Changing an antibody Fv against a DUF551 protein

A phenylalanine on a strand, with acidic residues around it, marks this site on the DUF551 domain-containing protein of Blautia hansenii. The binder is an antibody Fv. All structures here are predictions, and the binding outcomes are computed from them rather than measured.

Target sequence: MNVLEKILEEIKEATFQEDAPIYMGDMEVDGYVRASRIEEIIRSHMDDGSKSDWIPCSERLPEKPVFGEDSYIVQTNNIITPFSAFWDGEEWTDVSDDKVKGVIAWQPLPKRYKGK

Starting Fv: VH: QVQLLESGGKLVKPGGSLRLSCAASGFTFSKHYMIWIRQAPGKGLEWISYISSNGKTIIYADSLMGRFTISRDNAKNSLYLQMNSLRTEDTAVYYCARQDVTQIGWRLFRTKLEHWGQGTLVTVSS VL: DIVMTQSPLSLPVTPGEPASISCRSSQSVEDDDGYNYLEWYLQKPGQSPQLLIYLASNRASGVPDRFSGSGSGTDFTLKISRVEAEDAGVYYCMQQYNERGTFGGGTKVEIK

Computed backbone of the complex, before any changes:
């Protein structure tokens, strides 16, 4: 489900469904949602998208590299600060080629900033 | 303190075989990629092969045509190059080198060779 | 294989003068994030090669700031701002962008 479909689903869920008819003047409507609530829903998905580039290892691991190793940012269960590690398709290793234990999530490296 | 010492270079006849060794000390050998490079007398450097730290990834230069085999024994801190069907153009000083890791920001790189052995001379002549 | 072409082949330089060495690759050695997998090595007479520059422009530890690397994609330059007698030797560029590394043919720098 893409982000737009999630937003639409949340708007539908936030729409009031009343036991009695809802009126805007003389016109009966099948529901309403405040504009501020729509904005809130949209912003929450923008924030979630920007906050959550992490991929849990329980969901999937990175693809096996075509050659050697690829590098990623990892989060372990015992070190609070994320750090860079290599992935060879089987194991995580740090910059000293020591095995990294307890990797629970990973994300792609940020792209290089390219100024305008 | 990192030391790499090649050995086994000698005079061999064309068609012969020779095994070179590289003894490593002063670092944890089993955690580093290793590379063989050669240099024919009066000529430039030629990249030959690398082997990953666990020995599972091996790449050769195309010019070797399957005549050379790189290997390592992490228990003995040693790197090897088995050379078969030797030709006069294989005459060279053979170097082993350790490949290091660099981090820039979040990026990790395996590109630099800061530590080289002194080389061992292989002469292929009839 | 990626072919590395250096020029000039020989470069006589007066002490204190600048020197510039060119390296061109047959295909790009730049990754999607703009990092260039290009290194420079100096082999002084009778010695093993020593690393000068990695990732096109970063000086290795202990390398004087008179050495600088630049370039991207397929065209790279090593500059020595004021050549000293100890800089004599053969300079090699090297790439290991893909599976196989390759060296350039070398540039011999002679101090005159």
């Amino acid at each position: 489900m893409n982000v737009l479909e999630k937003i639409l689903e949340e708007i539908k869920e936030a729409t009031f469904q009343e036991d009695a008819p809802i009126y805007m003047g003389d016109m009966e409507v099948d529901g309403y949602v405040r504009a501020s609530r729509i904005e809130e829903i949209i912003r929450s998905h923008m924030d979630d998208g920007s906050k959550s580039d992490w991929i849990p290892c329980s969901e999937r691991l990175p693809e096996k590299p075509v050659f050697g190793e690829d590098s990623y940012i990892v989060q372990t269960n015992n070190i609070i600060t994320p750090f860079s590690a290599f992935w060879d398709g089987e194991e995580w290793t740090d910059v000293s080629d020591d095995k990294v234990k307890g990797v629970i999530a990973w994300q792609p490296l940020p792209k290089r900033y390219k100024g305008k | 303190q990192v030391q790499l010492l090649e050995s086994g270079g000698k005079l061999v006849k064309p068609g012969g075989s020779l095994r070179l060794s590289c003894a490593a000390s002063g670092f944890t050998f089993s955690k580093h990629y290793m590379i063989w490079i050669r240099q024919a007398p009066g000529k430039g450097l030629e990249w030959i092969s690398y082997i990953s730290s666990n020995g599972k990834t091996i790449i050769y230069a195309d010019s070797l045509m399957g005549r050379f085999t790189i290997s390592r024994d992490n228990a003995k801190n040693s790197l090897y190059l088995q050379m078969n069907s030797l030709r006069t153009e294989d005459t060279a000083v053979y170097y082993c080198a350790r490949q290091d890791v660099t981090q820039i920001g979040w990026r990790l790189f395996r590109t630099k060779l800061e530590h080289w052995g002194q080389g061992t001379l292989v002469t292929v002549s009839s | 294989d990626i072919v590395m072409t250096q020029s000039p082949l020989s470069l006589p330089v007066t002490p204190g003068e600048p020197a510039s060495i060119s390296c061109r690759s047959s295909q790009s050695v730049e990754d999607d994030d703009g990092y260039n997998y290009l290194e420079w090595y100096l082999q002084k007479p009778g010695q093993s090669p020593q690393l000068l520059i990695y990732l096109a422009s970063n000086r290795a530890s202990g390398v004087p700031d008179r050495f600088s690397g630049s370039g991207s994609g397929t065209d790279f330059t090593l500059k020595i701002s004021r050549v000293e007698a100890e800089d004599a030797g053969v300079y090699y560029c090297m790439q290991q962008y893909n599976e196989r590394g390759t060296f350039g043919g070398g540039t011999k720098v002679e101090i005159k």

HC and LC mark the binder's heavy and light chains, each numbered sequentially, and residues without either label belong to the target. At the start, HC CDR-H3 lies across Phe86 and its neighbours, CDR-H2 faces acidic loop residues, and LC CDR-L1 sits by Arg112. Each mutant is built on the best design so far and compared with it.

Mutant 1. HC W106D, HC L108N and LC G34R together rank worse. Originally HC Trp106 rests on Ile73, Pro82, Phe83 and Pro110, HC Leu108 covers Phe86 and Val95, and the LC Gly34 backbone hydrogen-bonds to Arg112. The mutant cannot be placed reliably. Polar side chains probably suit these hydrophobic patches badly, though no change is isolated.

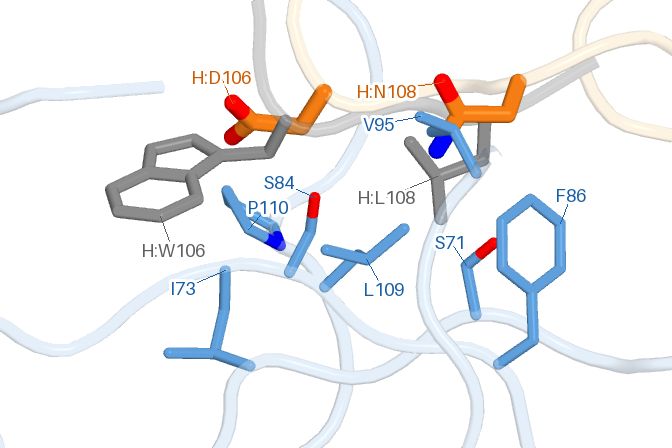
HC W106D and L108N near target Ile73, Phe86 and Val95, with old side chains gray, new ones orange and target residues blue. Only one of the repeated predictions is pictured each time, with dashes for its possible hydrogen bonds; the text counts only contacts that most of the models share.

Mutant 2. With HC S53D, HC K56R and LC Y35F, the Fv is a poorer predicted binder. Beforehand, HC Lys56 pairs with Glu90, HC Ser53 grazes Asp97 and LC Tyr35 grazes Arg112. The new binding mode is uncertain, but an aspartate beside Asp97 could be repelled.

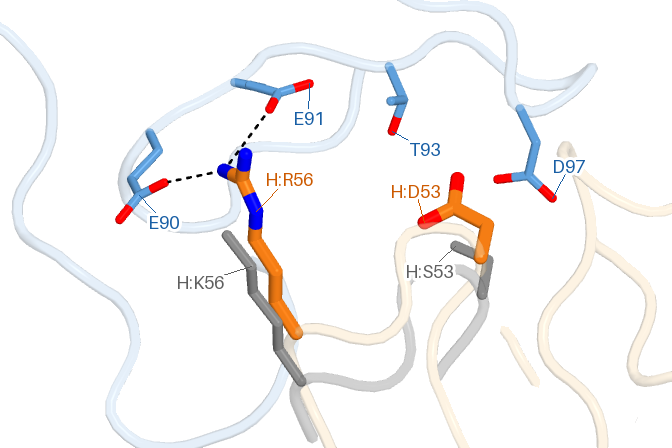
HC K56R and S53D with target Glu90, Glu91 and Asp97.

Mutant 3. HC W106R, HC R107Q and LC G34L give a design expected to be a weaker binder. They replace the tryptophan ring, the arginine lying against Leu109 and the glycine by Arg112. No dependable complex emerges, and the blame cannot be divided.

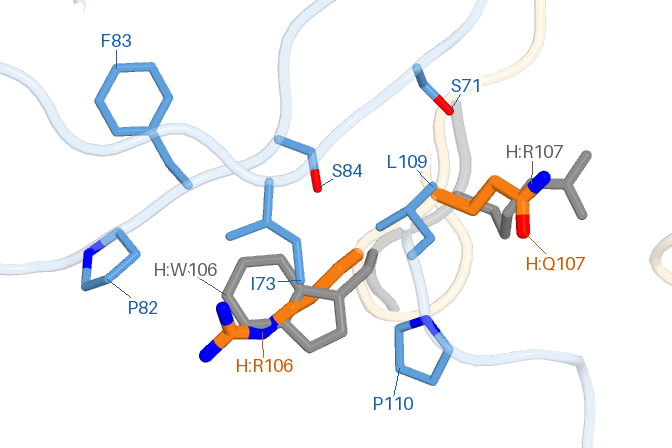
HC W106R and R107Q with target Ile73, Phe83 and Leu109.

Mutant 4. HC N54K ranks better and is carried forward. In CDR-H2, the asparagine only brushes Asp88, while the lysine brushes Asp97 and Asp98. HC Lys56 gains a salt bridge to Asp88, and HC Lys31 now meets Ser96. Positive charge plausibly suits this acidic surface even without close contact.

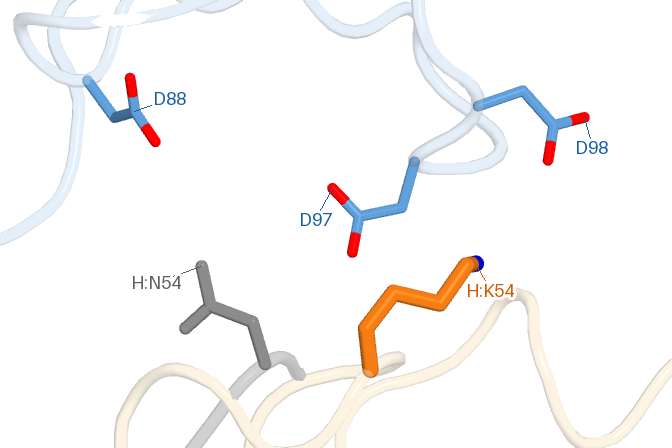
HC N54K with target Asp88, Asp97 and Asp98.

Mutant 5. Combining HC W106I, LC D33Q and LC G34D makes a far poorer predicted binder, with no trustworthy placement. The old LC residues make only glancing contact around Arg112, whereas HC Trp106 is extensively packed. Isoleucine may be too small to replace it, although the LC changes could also contribute.

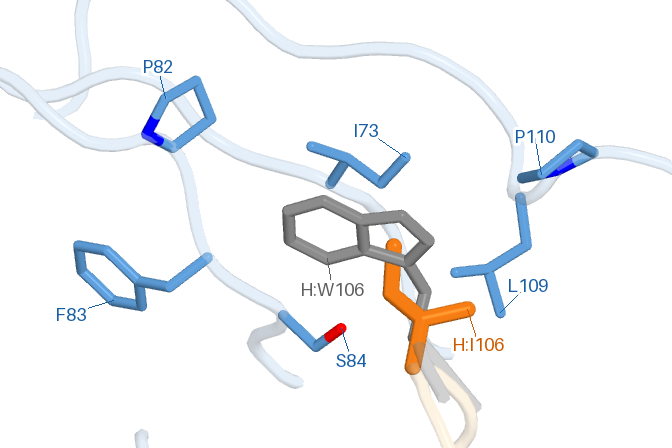
HC W106I with target Ile73, Pro82 and Phe83.

Mutant 6. LC D33K ranks far better and becomes the best design so far. The aspartate hardly reaches Lys111 and Arg112, but the lysine forms a salt bridge with Asp70 and a backbone-to-backbone hydrogen bond with Arg112. HC Trp106 gains Leu109, HC Arg107 bonds to the Pro110 backbone, and HC Lys56 trades Glu90 for Glu91. The charge reversal apparently seats the loops better, outweighing lost links from HC Lys31 to Asp98 and HC Tyr33 to Glu69.

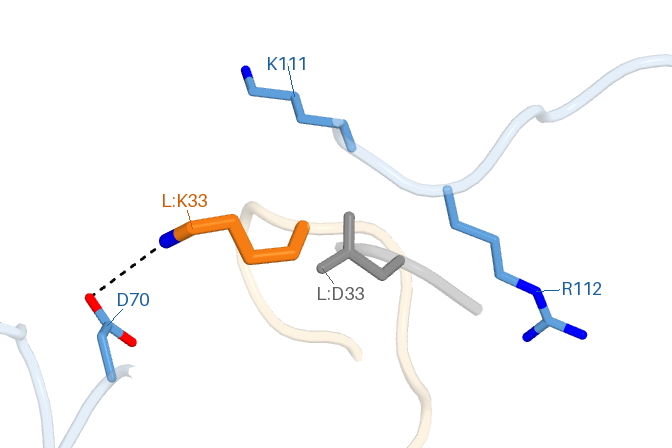
LC D33K with target Asp70, Lys111 and Arg112.

Mutant 7. LC Y35D is expected to be a weaker binder. The tyrosine lies against Arg112, which the short aspartate scarcely reaches, and HC Arg107 loses its bond to Pro110. A broad ring seems more useful here than an opposite charge.

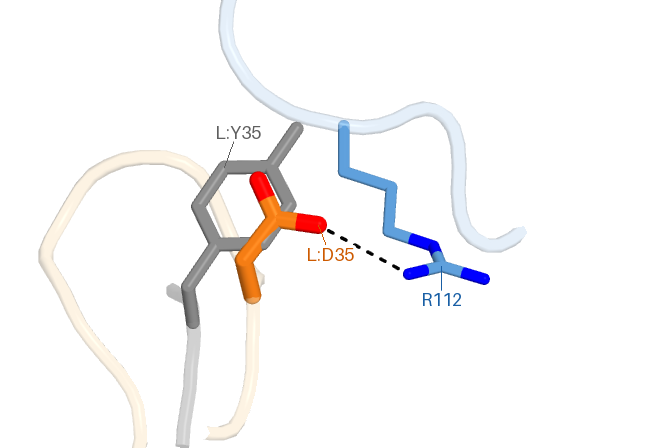
LC Y35D with target Arg112.

Mutant 8. HC L108K ranks far worse. The leucine nestles among Ser71, Ser84, Ala85, Phe86 and Val95, its backbone hydrogen-bonded to Ser71. With lysine, no convincing complex is predicted, probably because burying a charge here is costly.

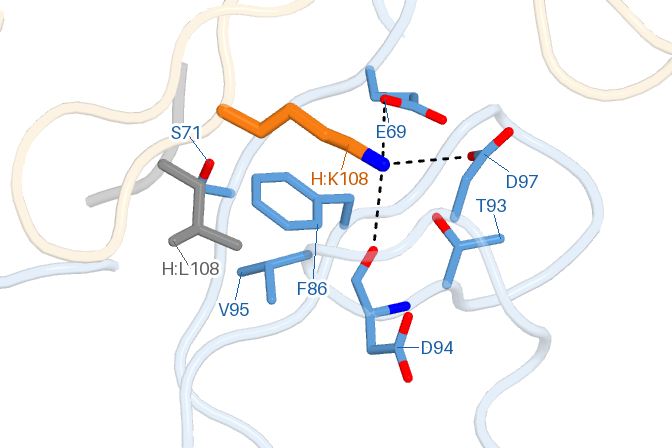
HC L108K with target Ser71, Phe86 and Val95.

Mutant 9. HC K31N, HC R107K and LC N36Y yield a better predicted binder, and all three are kept. HC Asn31 still touches Ser96, and HC Lys107 stays against Leu109 without the arginine's hydrogen bonds to the target backbone. LC Asn36 only skims Arg112, whereas the longer tyrosine hydrogen-bonds to Lys114. LC Lys33 also settles onto Leu109 and Lys111, while HC Ser53 loses a hydrogen bond to Asp97. No single change can be credited.

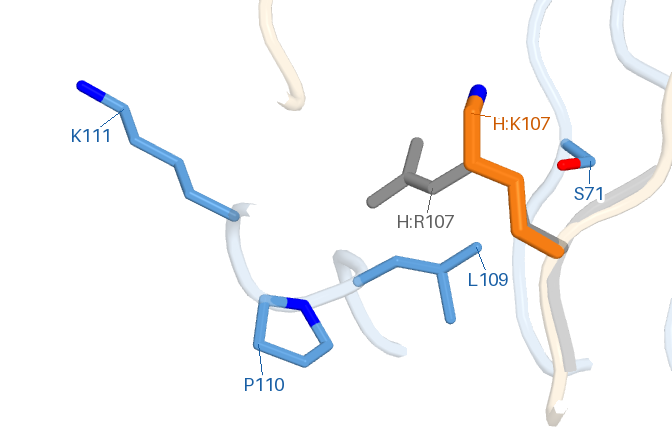
HC R107K with target Leu109, Pro110 and Lys111.

Mutant 10. LC G34E ranks worse. The glycine makes little contact with Arg112 and Lys114, while glutamate lies against Arg112 and forms a salt bridge with it. However, LC Glu30 loses its bridge to Lys114, and HC Trp106 shifts from Leu109 to Pro110. The new ion pair may cost more than it brings.

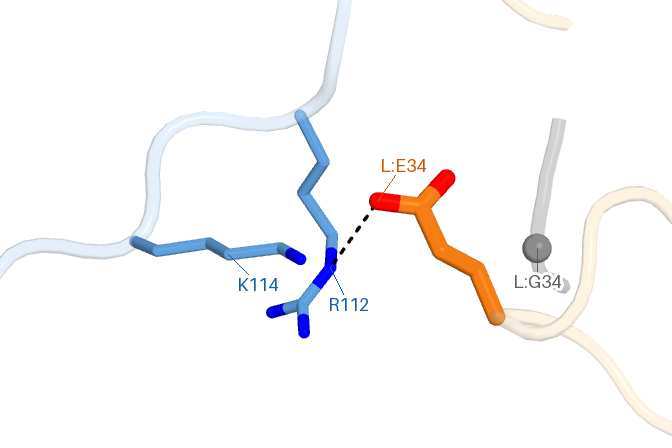
LC G34E with target Arg112 and Lys114.

Mutant 11. LC D32S, G34T and Y97T are together expected to make a much weaker binder. Serine removes a like charge near Asp70, but LC Asp31 approaches it instead, and neither LC Ser32 nor LC Thr34 holds a steady contact. In CDR-L3, LC Thr97 still meets Phe67, with less surface to offer than tyrosine. Links from LC Glu30 to Lys114 and HC Gln103 to Ser84 disappear, suggesting a wider disturbance.

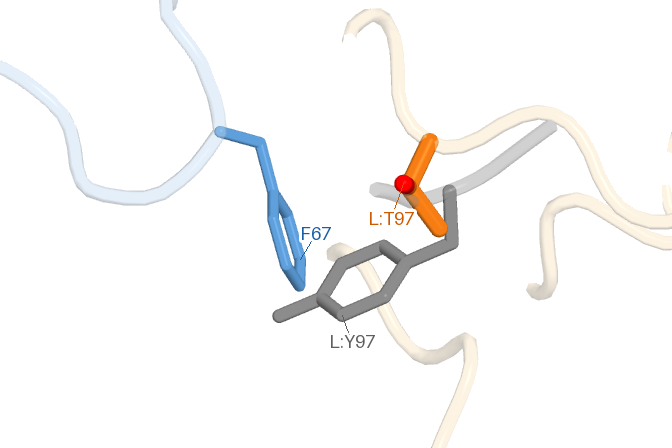
LC Y97T with target Phe67.

Mutant 12. HC Y33L, HC L108W and LC N98R rank far worse. HC Trp108 keeps Phe86 and Val95 but loses the leucine's contacts with Ser71, Ser84 and Ala85, perhaps through excess bulk. HC Leu33 gives up the tyrosine's faint contacts with Glu69 and Asp97, and LC Arg98 only grazes Phe67, where asparagine sat closely. Any of these could contribute.

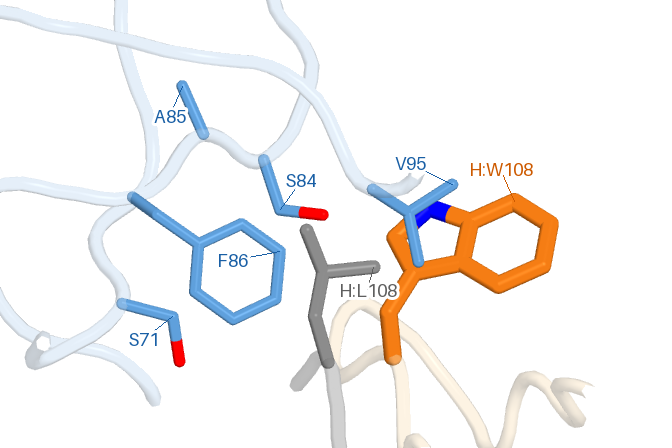
HC L108W with target Ser71, Phe86 and Val95.

Mutant 13. LC N98V ranks about the same and is not kept. Valine rests on Phe67 as asparagine does, while LC Glu99 loses packing against Gly68. Either compact side chain appears adequate.

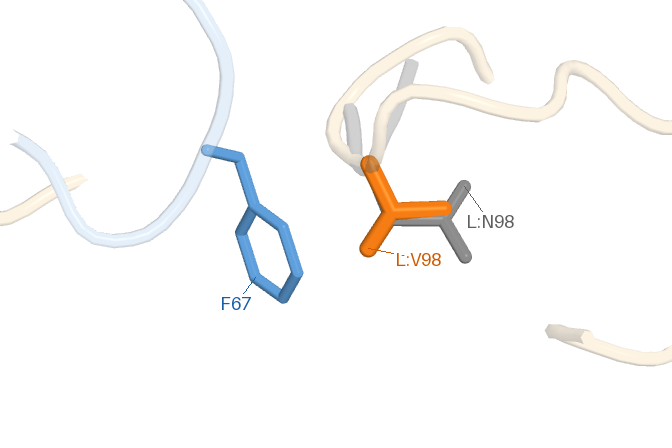
LC N98V with target Phe67.

Mutant 14. HC L108M is a poorer predicted binder. Methionine preserves most of the leucine's contacts but misses Val95, and a new salt bridge from HC Lys107 to Asp70 does not compensate. Leucine's branched shape seems to matter as well as its hydrophobicity.

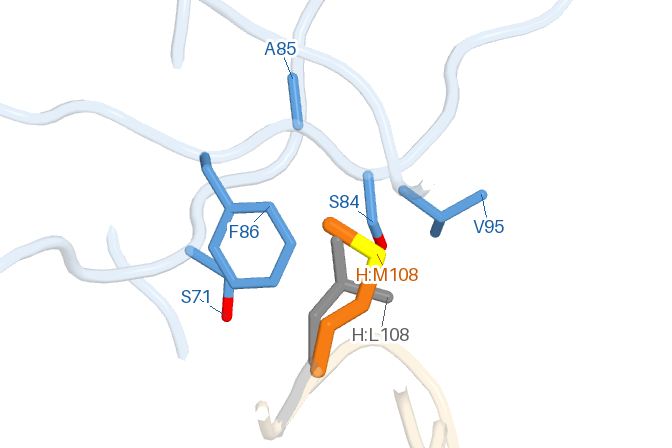
HC L108M with target Ala85, Phe86 and Val95.

Mutant 15. LC D32E leaves predicted binding essentially unchanged, so aspartate stays. Both side chains put a negative charge near Asp70, and the extra length presumably does nothing to relieve it.

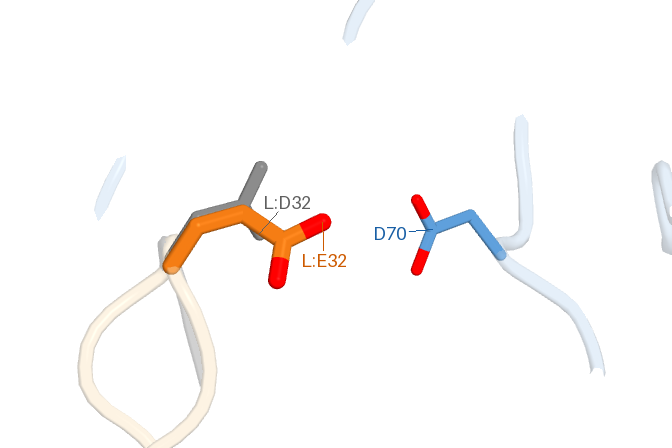
LC D32E with target Asp70.

Mutant 16. LC G34N ranks about level and is not adopted. Compared with the glycine's light contacts, asparagine adds a backbone hydrogen bond to Arg112 and packing on Lys114. LC Tyr36 loses its own bond to Lys114, so gain and loss may cancel.

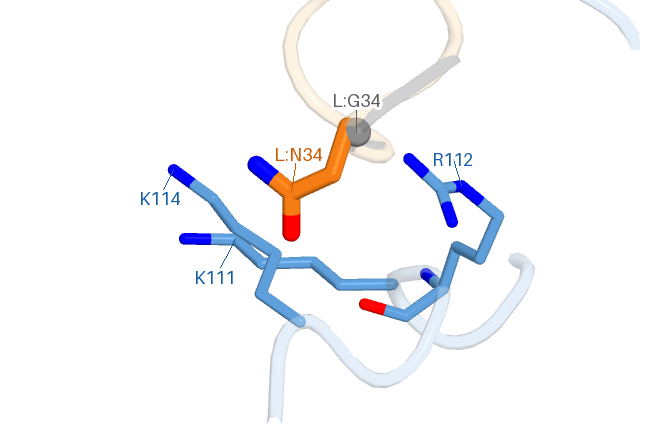
LC G34N with target Arg112 and Lys114.

The best design overall is mutant 9, carrying HC K31N, N54K and R107K with LC D33K and N36Y. It ranks far better than the start, and its interface is confidently predicted.

Final Fv: VH: QVQLLESGGKLVKPGGSLRLSCAASGFTFSNHYMIWIRQAPGKGLEWISYISSKGKTIIYADSLMGRFTISRDNAKNSLYLQMNSLRTEDTAVYYCARQDVTQIGWKLFRTKLEHWGQGTLVTVSS VL: DIVMTQSPLSLPVTPGEPASISCRSSQSVEDDKGYYYLEWYLQKPGQSPQLLIYLASNRASGVPDRFSGSGSGTDFTLKISRVEAEDAGVYYCMQQYNERGTFGGGTKVEIK

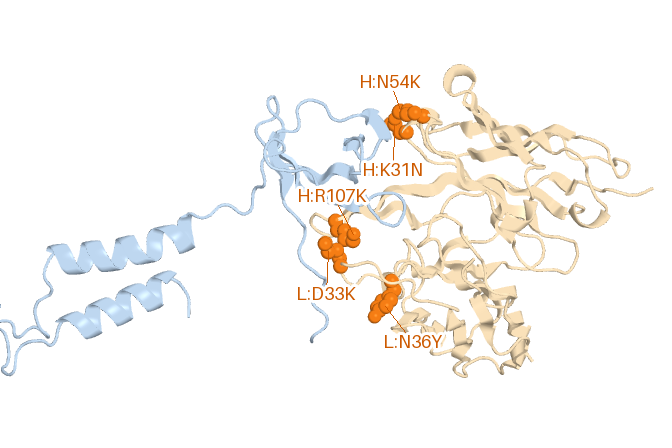
The final complex, with the target pale blue, the binder pale orange and the changed side chains as orange spheres.

The predictions favor a hydrophobic CDR-H3 centre. Leucine at HC 108 fits against Phe86 and Val95, where lysine and methionine each do worse. Tryptophan at HC 106 covers Ile73, Pro82, Phe83 and Leu109, and every mutant lacking it ranks lower, though always with other changes present.

Around this centre, they favor positive side chains facing acidic ones: HC Lys54 with Asp98, HC Lys56 with Asp88 and Glu91, and HC Arg110 with Glu69 and Asp97. Lysine is strongly preferred to aspartate at LC 33, where it ends up along Leu109, Lys111 and Arg112. LC Tyr35 lies on Arg112, LC Glu30 and Tyr36 hold Lys114, and LC residues 97 to 99 cover Phe67.

The models argue against charge or reshaping at HC 108, and against acids at LC 34 or 35 despite the nearby Arg112. A new contact there is worth judging alongside the ones it displaces.